A nanobody interface with a RelE-family toxin

The surface covered by the nanobody is mostly helical, a patch of hydrophobic side chains bordered by acidic ones, with a small contribution from a strand. It belongs to the target, a RelE-family toxin from Desulfuromonadia. All structures and binding changes described here are computed, and none is measured.

The target sequence is MFELIVRPEAESELADAFDWYEDRVSGLGSDFLLNVDAAFHSILRNPRQFPVVHNNLRRTLIRRFPYQIFFLLEETRVVVLAVFHAKRNPRRWMKRGG

The starting nanobody is QVQLQESGGGLVQAGGSLRLSCAASGRTDSINIMGWFRQAPGKEREFVAAVRLDGGRTYNADSVKGRFTISRDNAKNTVSLQMNSLKPEDTAVYYCAAGRLISYDGKFMDYWGQGTQVTVSS

The two are predicted to dock like this:
């Protein structure tokens, strides 16, 4: 139904988070990405279930990990703009999107 | 839309070395991880090594750590796998794989090469 687009900045943030968790406990980075994948599928099934939090940006949480996914909903696609730790300065994700 | 071309496989005696190469072409802006998996007859495919294209961080399976080194060539989205101290149990078809995210089971690897045979004789 919707195409999923992950912006390069968000892609790097996912990889950095994987590395951080994996360096602490073998397998933990893989667990993180499995929960990210589940969140992506949840977004694609019903992106409107996640309310707009700033302009047109929507947000969801990643289960078991203190990370948030920020995305835009377009007519035919979901665009993931940022994947940030929940305590990170909100100005950083607000600058990325529309 | 990404094509992967492997080269460098062959027959080598135990204790020897081989170097595999994989070149990516096409929509290479759609990938951020390149790496290698292998499959011996009758066994499940297993992860060998991978490298991030956005910073060069590498990942190695425990079974090859210290013996295999993955590196990224500076041009043309090419990765190489230097395989030293080869053992008969390294005998397998080696597949280049690429995707957006690292996955030890290949779940996030969207593109795969045809494979190159590595045979290590005792």
């Amino acid at each position: 139904m919707f195409e999923l687009i992950v912006r390069p900045e968000a892609e790097s943030e996912l990889a950095d988070a994987f590395d951080w968790y994996e360096d602490r406990v073998s397998g933990l980075g893989s667990d993180f990405l499995l929960n990210v994948d589940a969140a992506f599928h949840s977004i694609l099934r019903n992106p409107r279930q996640f309310p707009v939090v700033h302009n047109n940006l929507r947000r969801t949480l990643i289960r078991r990990f203190p990370y948030q996914i920020f995305f835009l909903l377009e007519e035919t696609r979901v665009v993931v703009l940022a994947v940030f730790h929940a305590k990170r300065n909100p100005r950083r994700w607000m600058k990325r999107g529309g | 839309q990404v094509q992967l071309q492997e080269s460098g496989g062959g027959l080598v005696q135990a204790g020897g070395s081989l170097r595999l190469s994989c070149a990516a072409s096409g929509r290479t802006d759609s990938i951020n991880i390149m790496g290698w998996f292998r499959q011996a007859p009758g066994k499940e495919r297993e992860f060998v090594a991978a490298v991030r294209l956005d910073g060069g961080r590498t990942y190695n399976a425990d079974s090859v750590k210290g013996r295999f080194t993955i590196s990224r060539d500076n041009a043309k989205n090419t990765v190489s796998l230097q395989m030293n101290s080869l053992k008969p149990e390294d005998t397998a078809v080696y597949y280049c794989a690429a995707g957006r995210l690292i996955s030890y089971d290949g779940k996030f690897m969207d593109y795969w090469g045809q494979g190159t045979q590595v045979t290590v004789s005792s």

Numbering runs sequentially along each chain, without an antibody scheme. Mutations are always in the binder, and each variant is made from and compared with the template, the best design so far.

Isoleucine in place of Arg100 with methionine in place of Leu101, both in CDR3, is predicted to be favorable. Position 100 gives up a salt bridge to the target's Glu11 but still packs against it and now reaches Val6, while Met101 keeps the leucine's contacts with target Leu14 and Leu33. Added hydrophobic contact may outweigh both that bridge and a lost hydrogen bond from binder Tyr104 to target Glu22. This variant becomes the template.

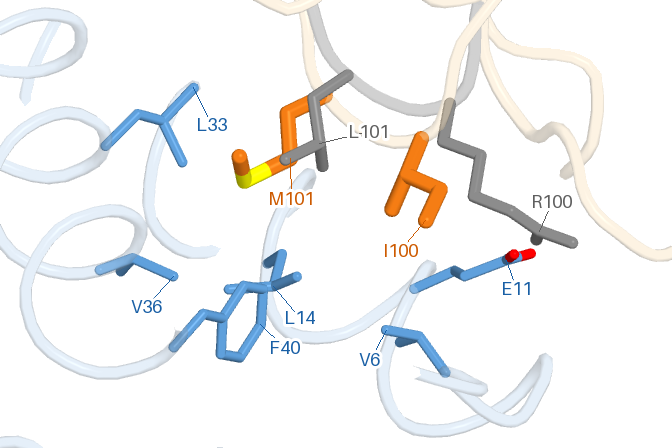
Ile100 and Met101 near the target's Val6, Glu11, Leu14 and Leu33, with old side chains gray, new ones orange and target residues blue. Only one of the repeated predictions is pictured each time, with dashes for its possible hydrogen bonds; the description keeps to bonds found in a majority of the models.

With arginine in place of Asn32 and lysine in place of Tyr104, the nanobody is predicted to bind far more loosely. Asn32, in CDR1, lies against the target's Glu11, and Tyr104, in CDR3, against its Phe18. The variant has no reliable pose, although added positive charge might seem suited to an acidic surface.

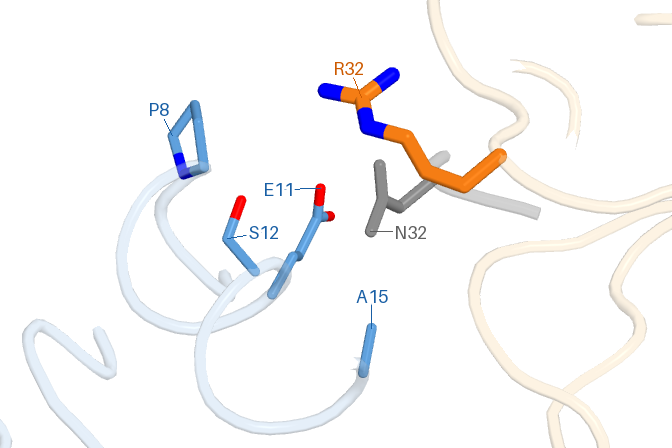
Arginine in place of Asn32, with the target's Pro8, Glu11, Ser12 and Ala15.

A binder with glutamate in place of Asp29 and arginine in place of Tyr104 should bind much less avidly than the template. Its placement is uncertain. Since Asp29 in CDR1 only grazes the target's Glu11, losing the aromatic ring beside target Phe18 is the likelier cause.

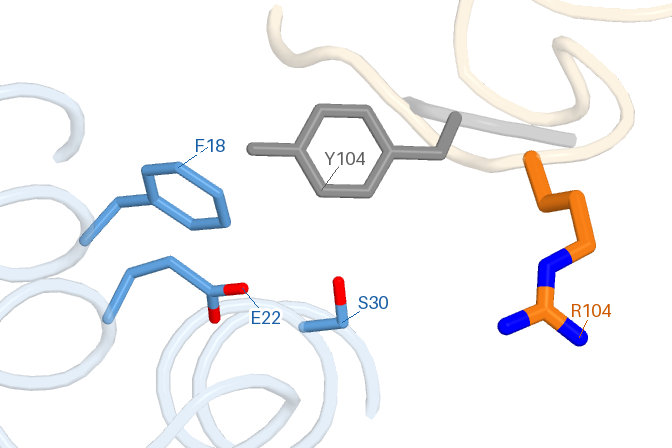
Arginine in place of Tyr104, overlaid on the template's pose near target Phe18 and Glu22.

With isoleucine in place of Asn32 and histidine in place of Arg57, predicted binding deteriorates sharply. The mutations remove a polar neighbor of the target's Glu11 and a CDR2 arginine that bridges its Asp19 and Asp23. No dependable pose emerges to show which matters.

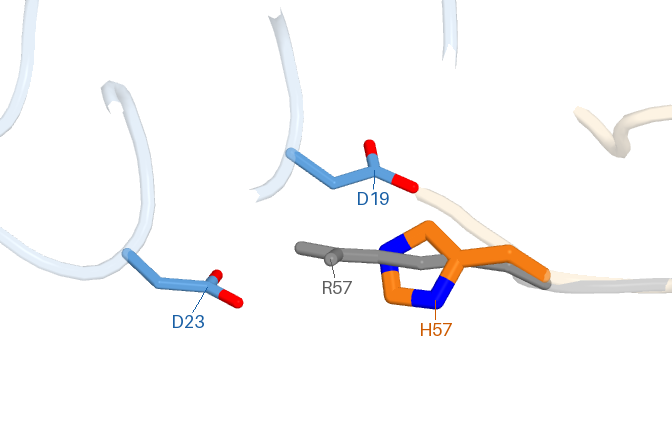
Histidine in place of Arg57, overlaid on the template's pose near target Asp19 and Asp23.

Threonine in place of Asp54 with tryptophan in place of Tyr59, both in CDR2, gives a predicted loss. Position 54 trades its hydrogen bond to the target's Ser12 for packing on Pro8. Trp59 keeps a hydrogen bond to target Asp19 but leaves Phe18 for Ala15. The binder's Arg52 also loses its salt bridges to target Asp16 and Asp19, which new contacts elsewhere apparently cannot repay.

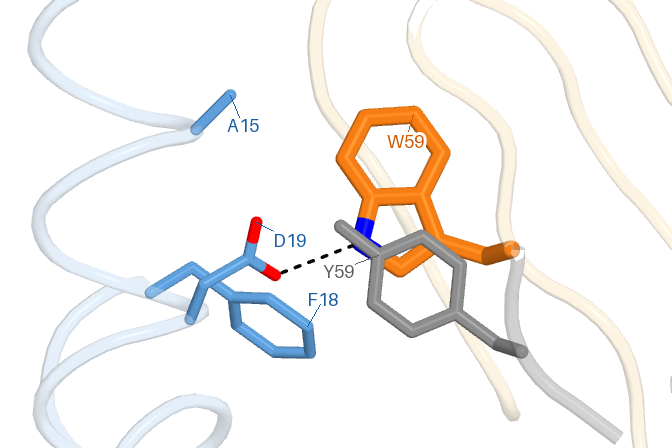
Tryptophan in place of Tyr59, with the target's Ala15, Phe18 and Asp19.

Asparagine in place of Arg52 with isoleucine in place of Met101 is computed to be strongly unfavorable. The complex cannot be placed with confidence. Short, neutral asparagine cannot reproduce the arginine's salt bridges, and a branched residue may fit less well against the target's Leu14 and Leu33.

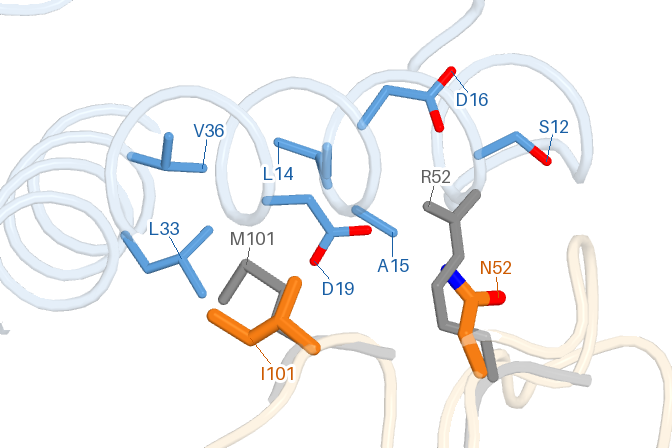
Asn52 and Ile101, overlaid on the template's pose near target Leu14, Asp16, Asp19 and Leu33.

With arginine in place of Ile100 and tyrosine in place of Phe108, the nanobody is expected to bind more loosely. Arg100 regains its salt bridge to the target's Glu11 but loses Val6. Tyr108, in CDR3, adds a hydrogen bond to target Asp37 but loses Leu34. Although binder Tyr104 also recovers its bond to target Glu22, the polar gains seem worth less than the lost packing.

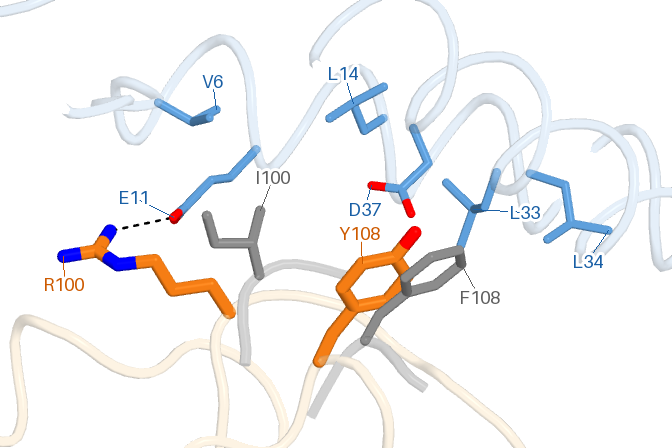
Arg100 and Tyr108, with the target's Val6, Glu11, Leu33, Leu34 and Asp37.

A binder with tyrosine in place of Arg52 and glutamine in place of Phe108 should bind far less avidly. It finds no convincing pose, plausibly because it lacks both the charge facing the target's Asp16 and Asp19 and the ring covering its Leu33 and Leu34.

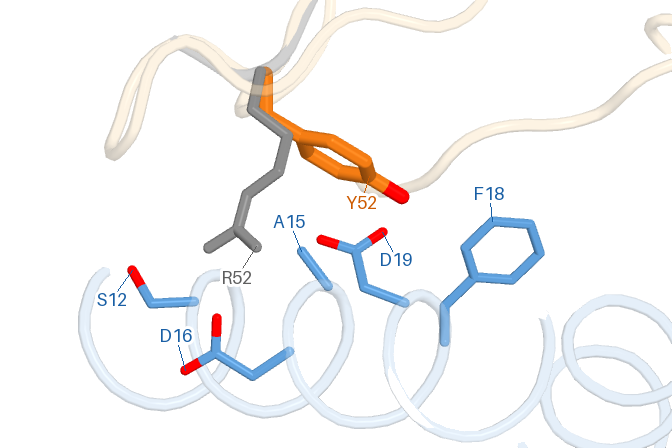
Tyrosine in place of Arg52, overlaid on the template's pose near target Ala15, Asp16 and Asp19.

With valine in place of Ile100 and serine in place of Ile102, modelled binding falls steeply. The pose is unresolved. Both CDR3 side chains shrink, so valine may fall short of the target's Val6, while polar serine offers little to its Phe18.

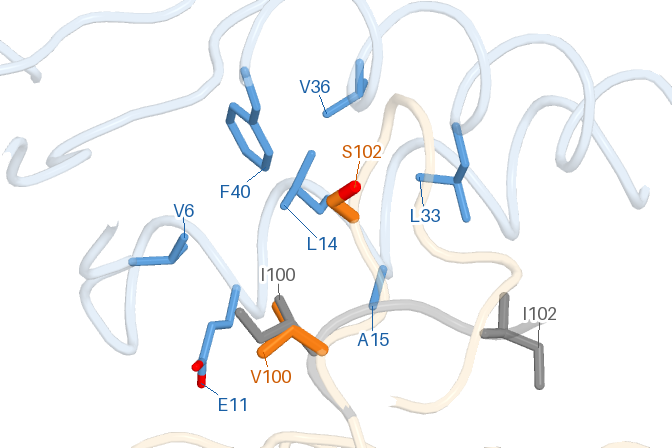
Val100 and Ser102, overlaid on the template's pose near target Val6, Glu11, Leu14 and Ala15.

Isoleucine in place of Asp54 with aspartate in place of Gly56 gives a large predicted loss. The binder shifts, and Ile54 meets the target's Pro8 instead of Ser12, while position 56, also in CDR2, still makes no stable contact. Binder Arg52 abandons target Asp16 and Asp19 for Glu11, and binder Arg57 loses target Asp23. The resemblance to the Thr54 variant suggests that Asp54 holds this loop in register.

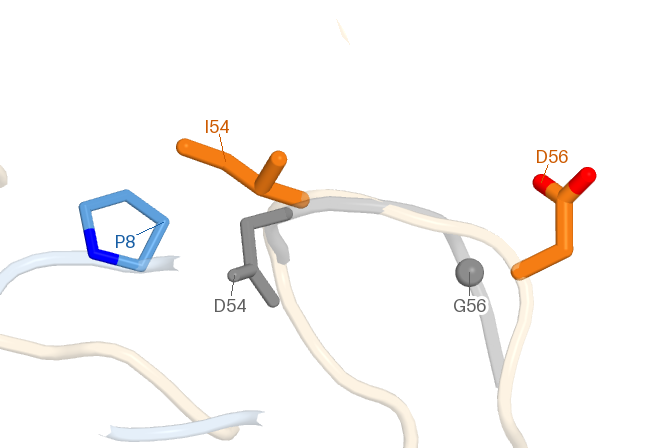
Ile54 and Asp56 with the target's Pro8, the template being overlaid on the new pose.

Arginine in place of Ile100 with phenylalanine in place of Ile102 is predicted to be highly unfavorable. Arg100 again exchanges the target's Val6 for a salt bridge to Glu11. Phe102 still meets target Phe18, but binder Met101 loses target Leu33, so the bulkier ring may disturb the loop's fit.

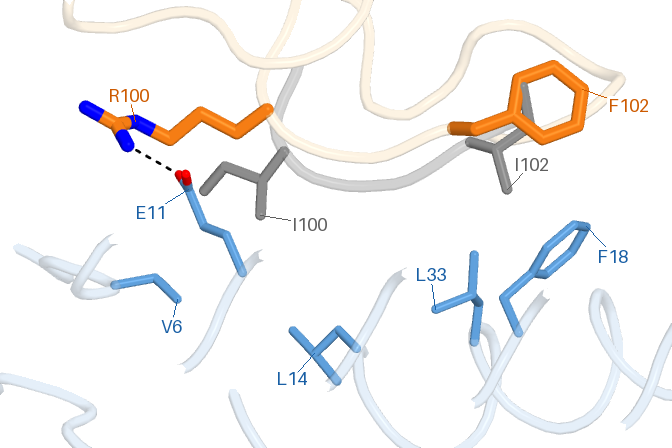
Arg100 and Phe102, with the target's Val6, Glu11, Leu14, Phe18 and Leu33.

With histidine in place of Arg52 and valine in place of Phe108, the nanobody is expected to bind much more loosely. No trustworthy pose results. Histidine, shorter and mostly neutral, is probably a poor partner for the target's Asp16 and Asp19, and valine offers less surface to its Leu33 and Leu34.

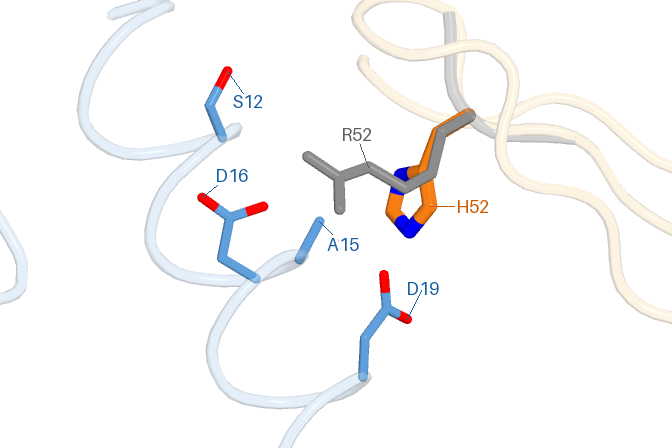
Histidine in place of Arg52, overlaid on the template's pose near target Ala15, Asp16 and Asp19.

A binder with alanine in place of Ser30 and valine in place of Phe108 should bind far less avidly. Its position is again uncertain. The binder's Ser30, in CDR1, only brushes target Glu11, so suspicion falls on position 108, where hydrophobicity without bulk seems insufficient.

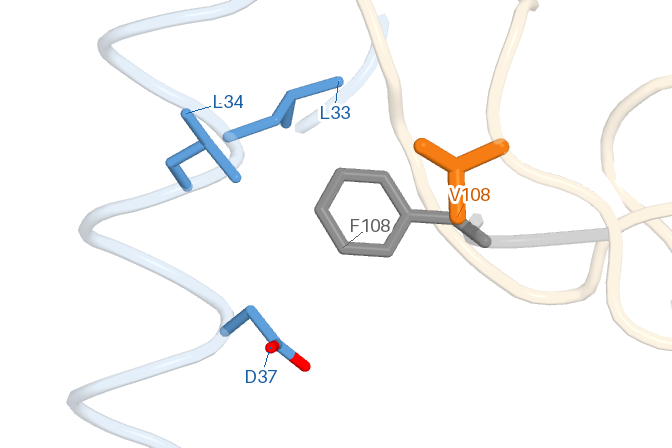
Valine in place of Phe108, overlaid on the template's pose near target Leu33, Leu34 and Asp37.

With histidine in place of Arg57 and methionine in place of Ile102, predicted binding improves. His57 still packs on the target's Asp19, without the salt bridges to Asp19 and Asp23, and Met102 stays on its Phe18. Flexible methionine may fit better, but the contacts do not explain the gain. Histidine is evidently tolerated here, which points to Ile32 in the earlier pairing. Both mutations enter the template.

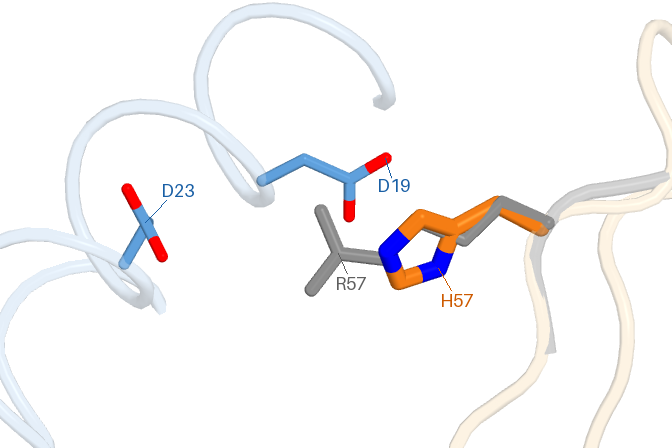
Histidine in place of Arg57, with the target's Asp19 and Asp23.

Glutamate in place of Met102 with phenylalanine in place of Lys107 gives a large computed loss. There is no reliable pose. Glutamate puts negative charge at a position facing the target's Phe18, near its acidic residues, while a rigid ring replaces the CDR3 lysine lying against target Leu34.

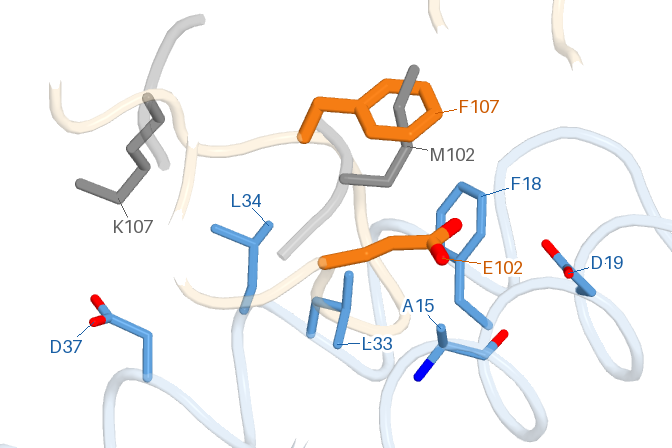
Glu102 and Phe107, overlaid on the template's pose near target Phe18, Asp19, Leu34 and Asp37.

Glutamate in place of Ile31 with tryptophan in place of Tyr59 is predicted to be strongly unfavorable. The binder docks differently. Position 31, in CDR1, loses its faint contact with the target's Glu11, perhaps through repulsion, and Trp59 leaves target Phe18 and Asp19 for Glu13 and the backbone of Glu9.

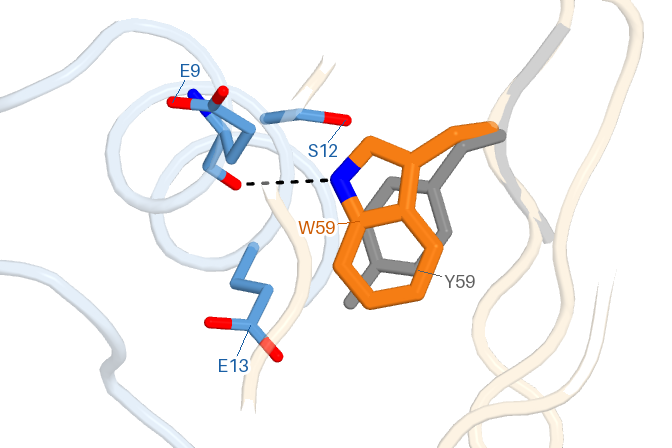
Tryptophan in place of Tyr59 near target Glu9 and Glu13, with the template overlaid on the new pose.

With histidine in place of Arg52 and asparagine in place of Tyr59, the nanobody is expected to bind far more loosely. Both original residues engage the target's Asp19, and the tyrosine also covers Phe18. Shortening them together may explain why no clear pose remains.

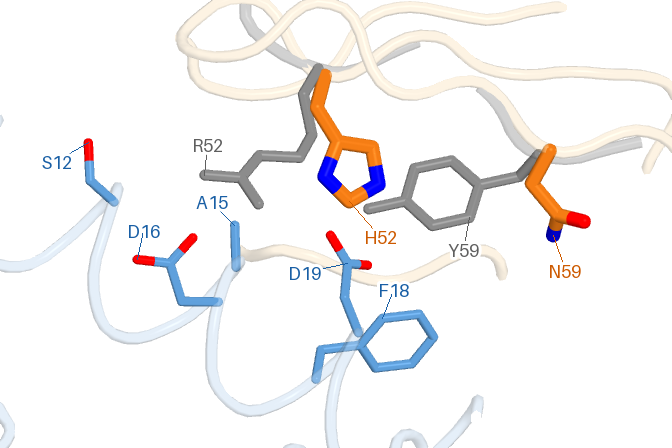
His52 and Asn59, overlaid on the template's pose near target Asp16, Phe18 and Asp19.

A binder with alanine in place of Ser30 and tyrosine in place of Asn32 should bind much less avidly. Like the other variants at position 32, it has no dependable pose, suggesting that larger side chains fit poorly beside the target's Glu11.

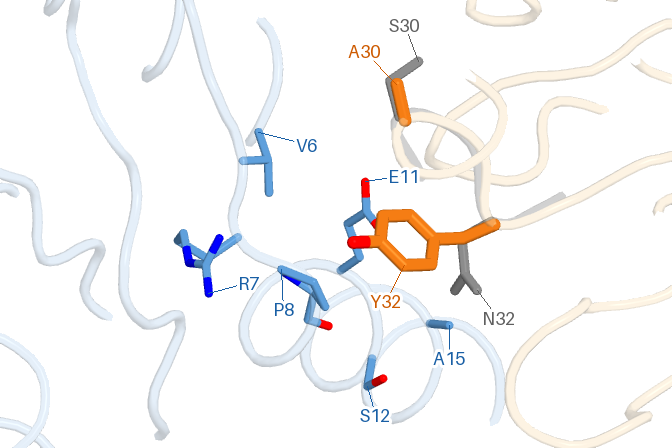
Ala30 and Tyr32, overlaid on the template's pose near target Val6, Pro8 and Glu11.

With arginine in place of both Ile100 and Phe108, modelled binding deteriorates. Salt bridges form to the target's Glu11 and Asp37, but packing on its Val6 and Leu34 disappears. Charge pairing again seems a poor exchange for hydrophobic contact.

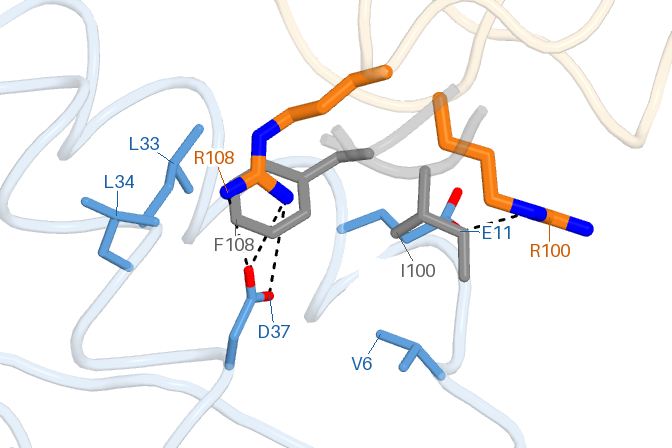
Arg100 and Arg108, with the target's Val6, Glu11, Leu33, Leu34 and Asp37.

The best design overall carries His57, Ile100, Met101 and Met102. It has a confidently modelled interface and is predicted to bind better than the starting nanobody.

Its sequence is QVQLQESGGGLVQAGGSLRLSCAASGRTDSINIMGWFRQAPGKEREFVAAVRLDGGHTYNADSVKGRFTISRDNAKNTVSLQMNSLKPEDTAVYYCAAGIMMSYDGKFMDYWGQGTQVTVSS

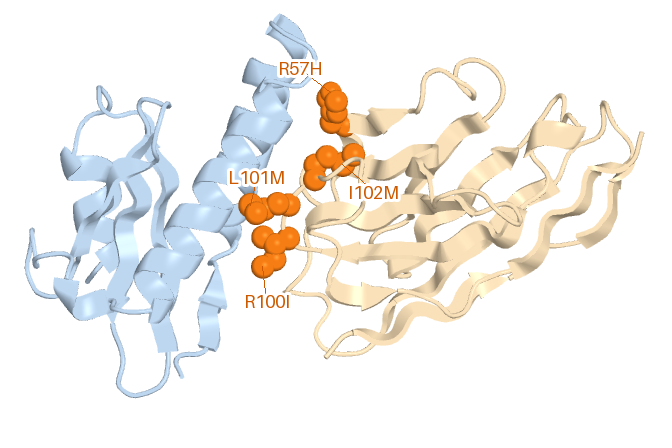
The final complex, with the target pale blue, the binder pale orange and side chains that differ from the start as orange spheres.

Because every variant pairs two mutations, preferences at single positions remain inferences. In CDR3, the predictions favor hydrophobic coverage: isoleucine at 100 against the target's Val6, methionine at 101 against Leu14 and Leu33, methionine at 102 and tyrosine at 104 against Phe18, and phenylalanine at 108 against Leu33 and Leu34. In CDR2, they favor specific polar anchors: Arg52 bridging target Asp16 and Asp19, Asp54 bonded to target Ser12, and Tyr59 joining target Phe18 and Asp19. Position 57 can do without salt bridges, while Asn32 in CDR1 is best retained. The predictions argue against shrinking the hydrophobic side chains, replacing the CDR2 anchors, or sacrificing packing for extra salt bridges to the target's Glu11 and Asp37.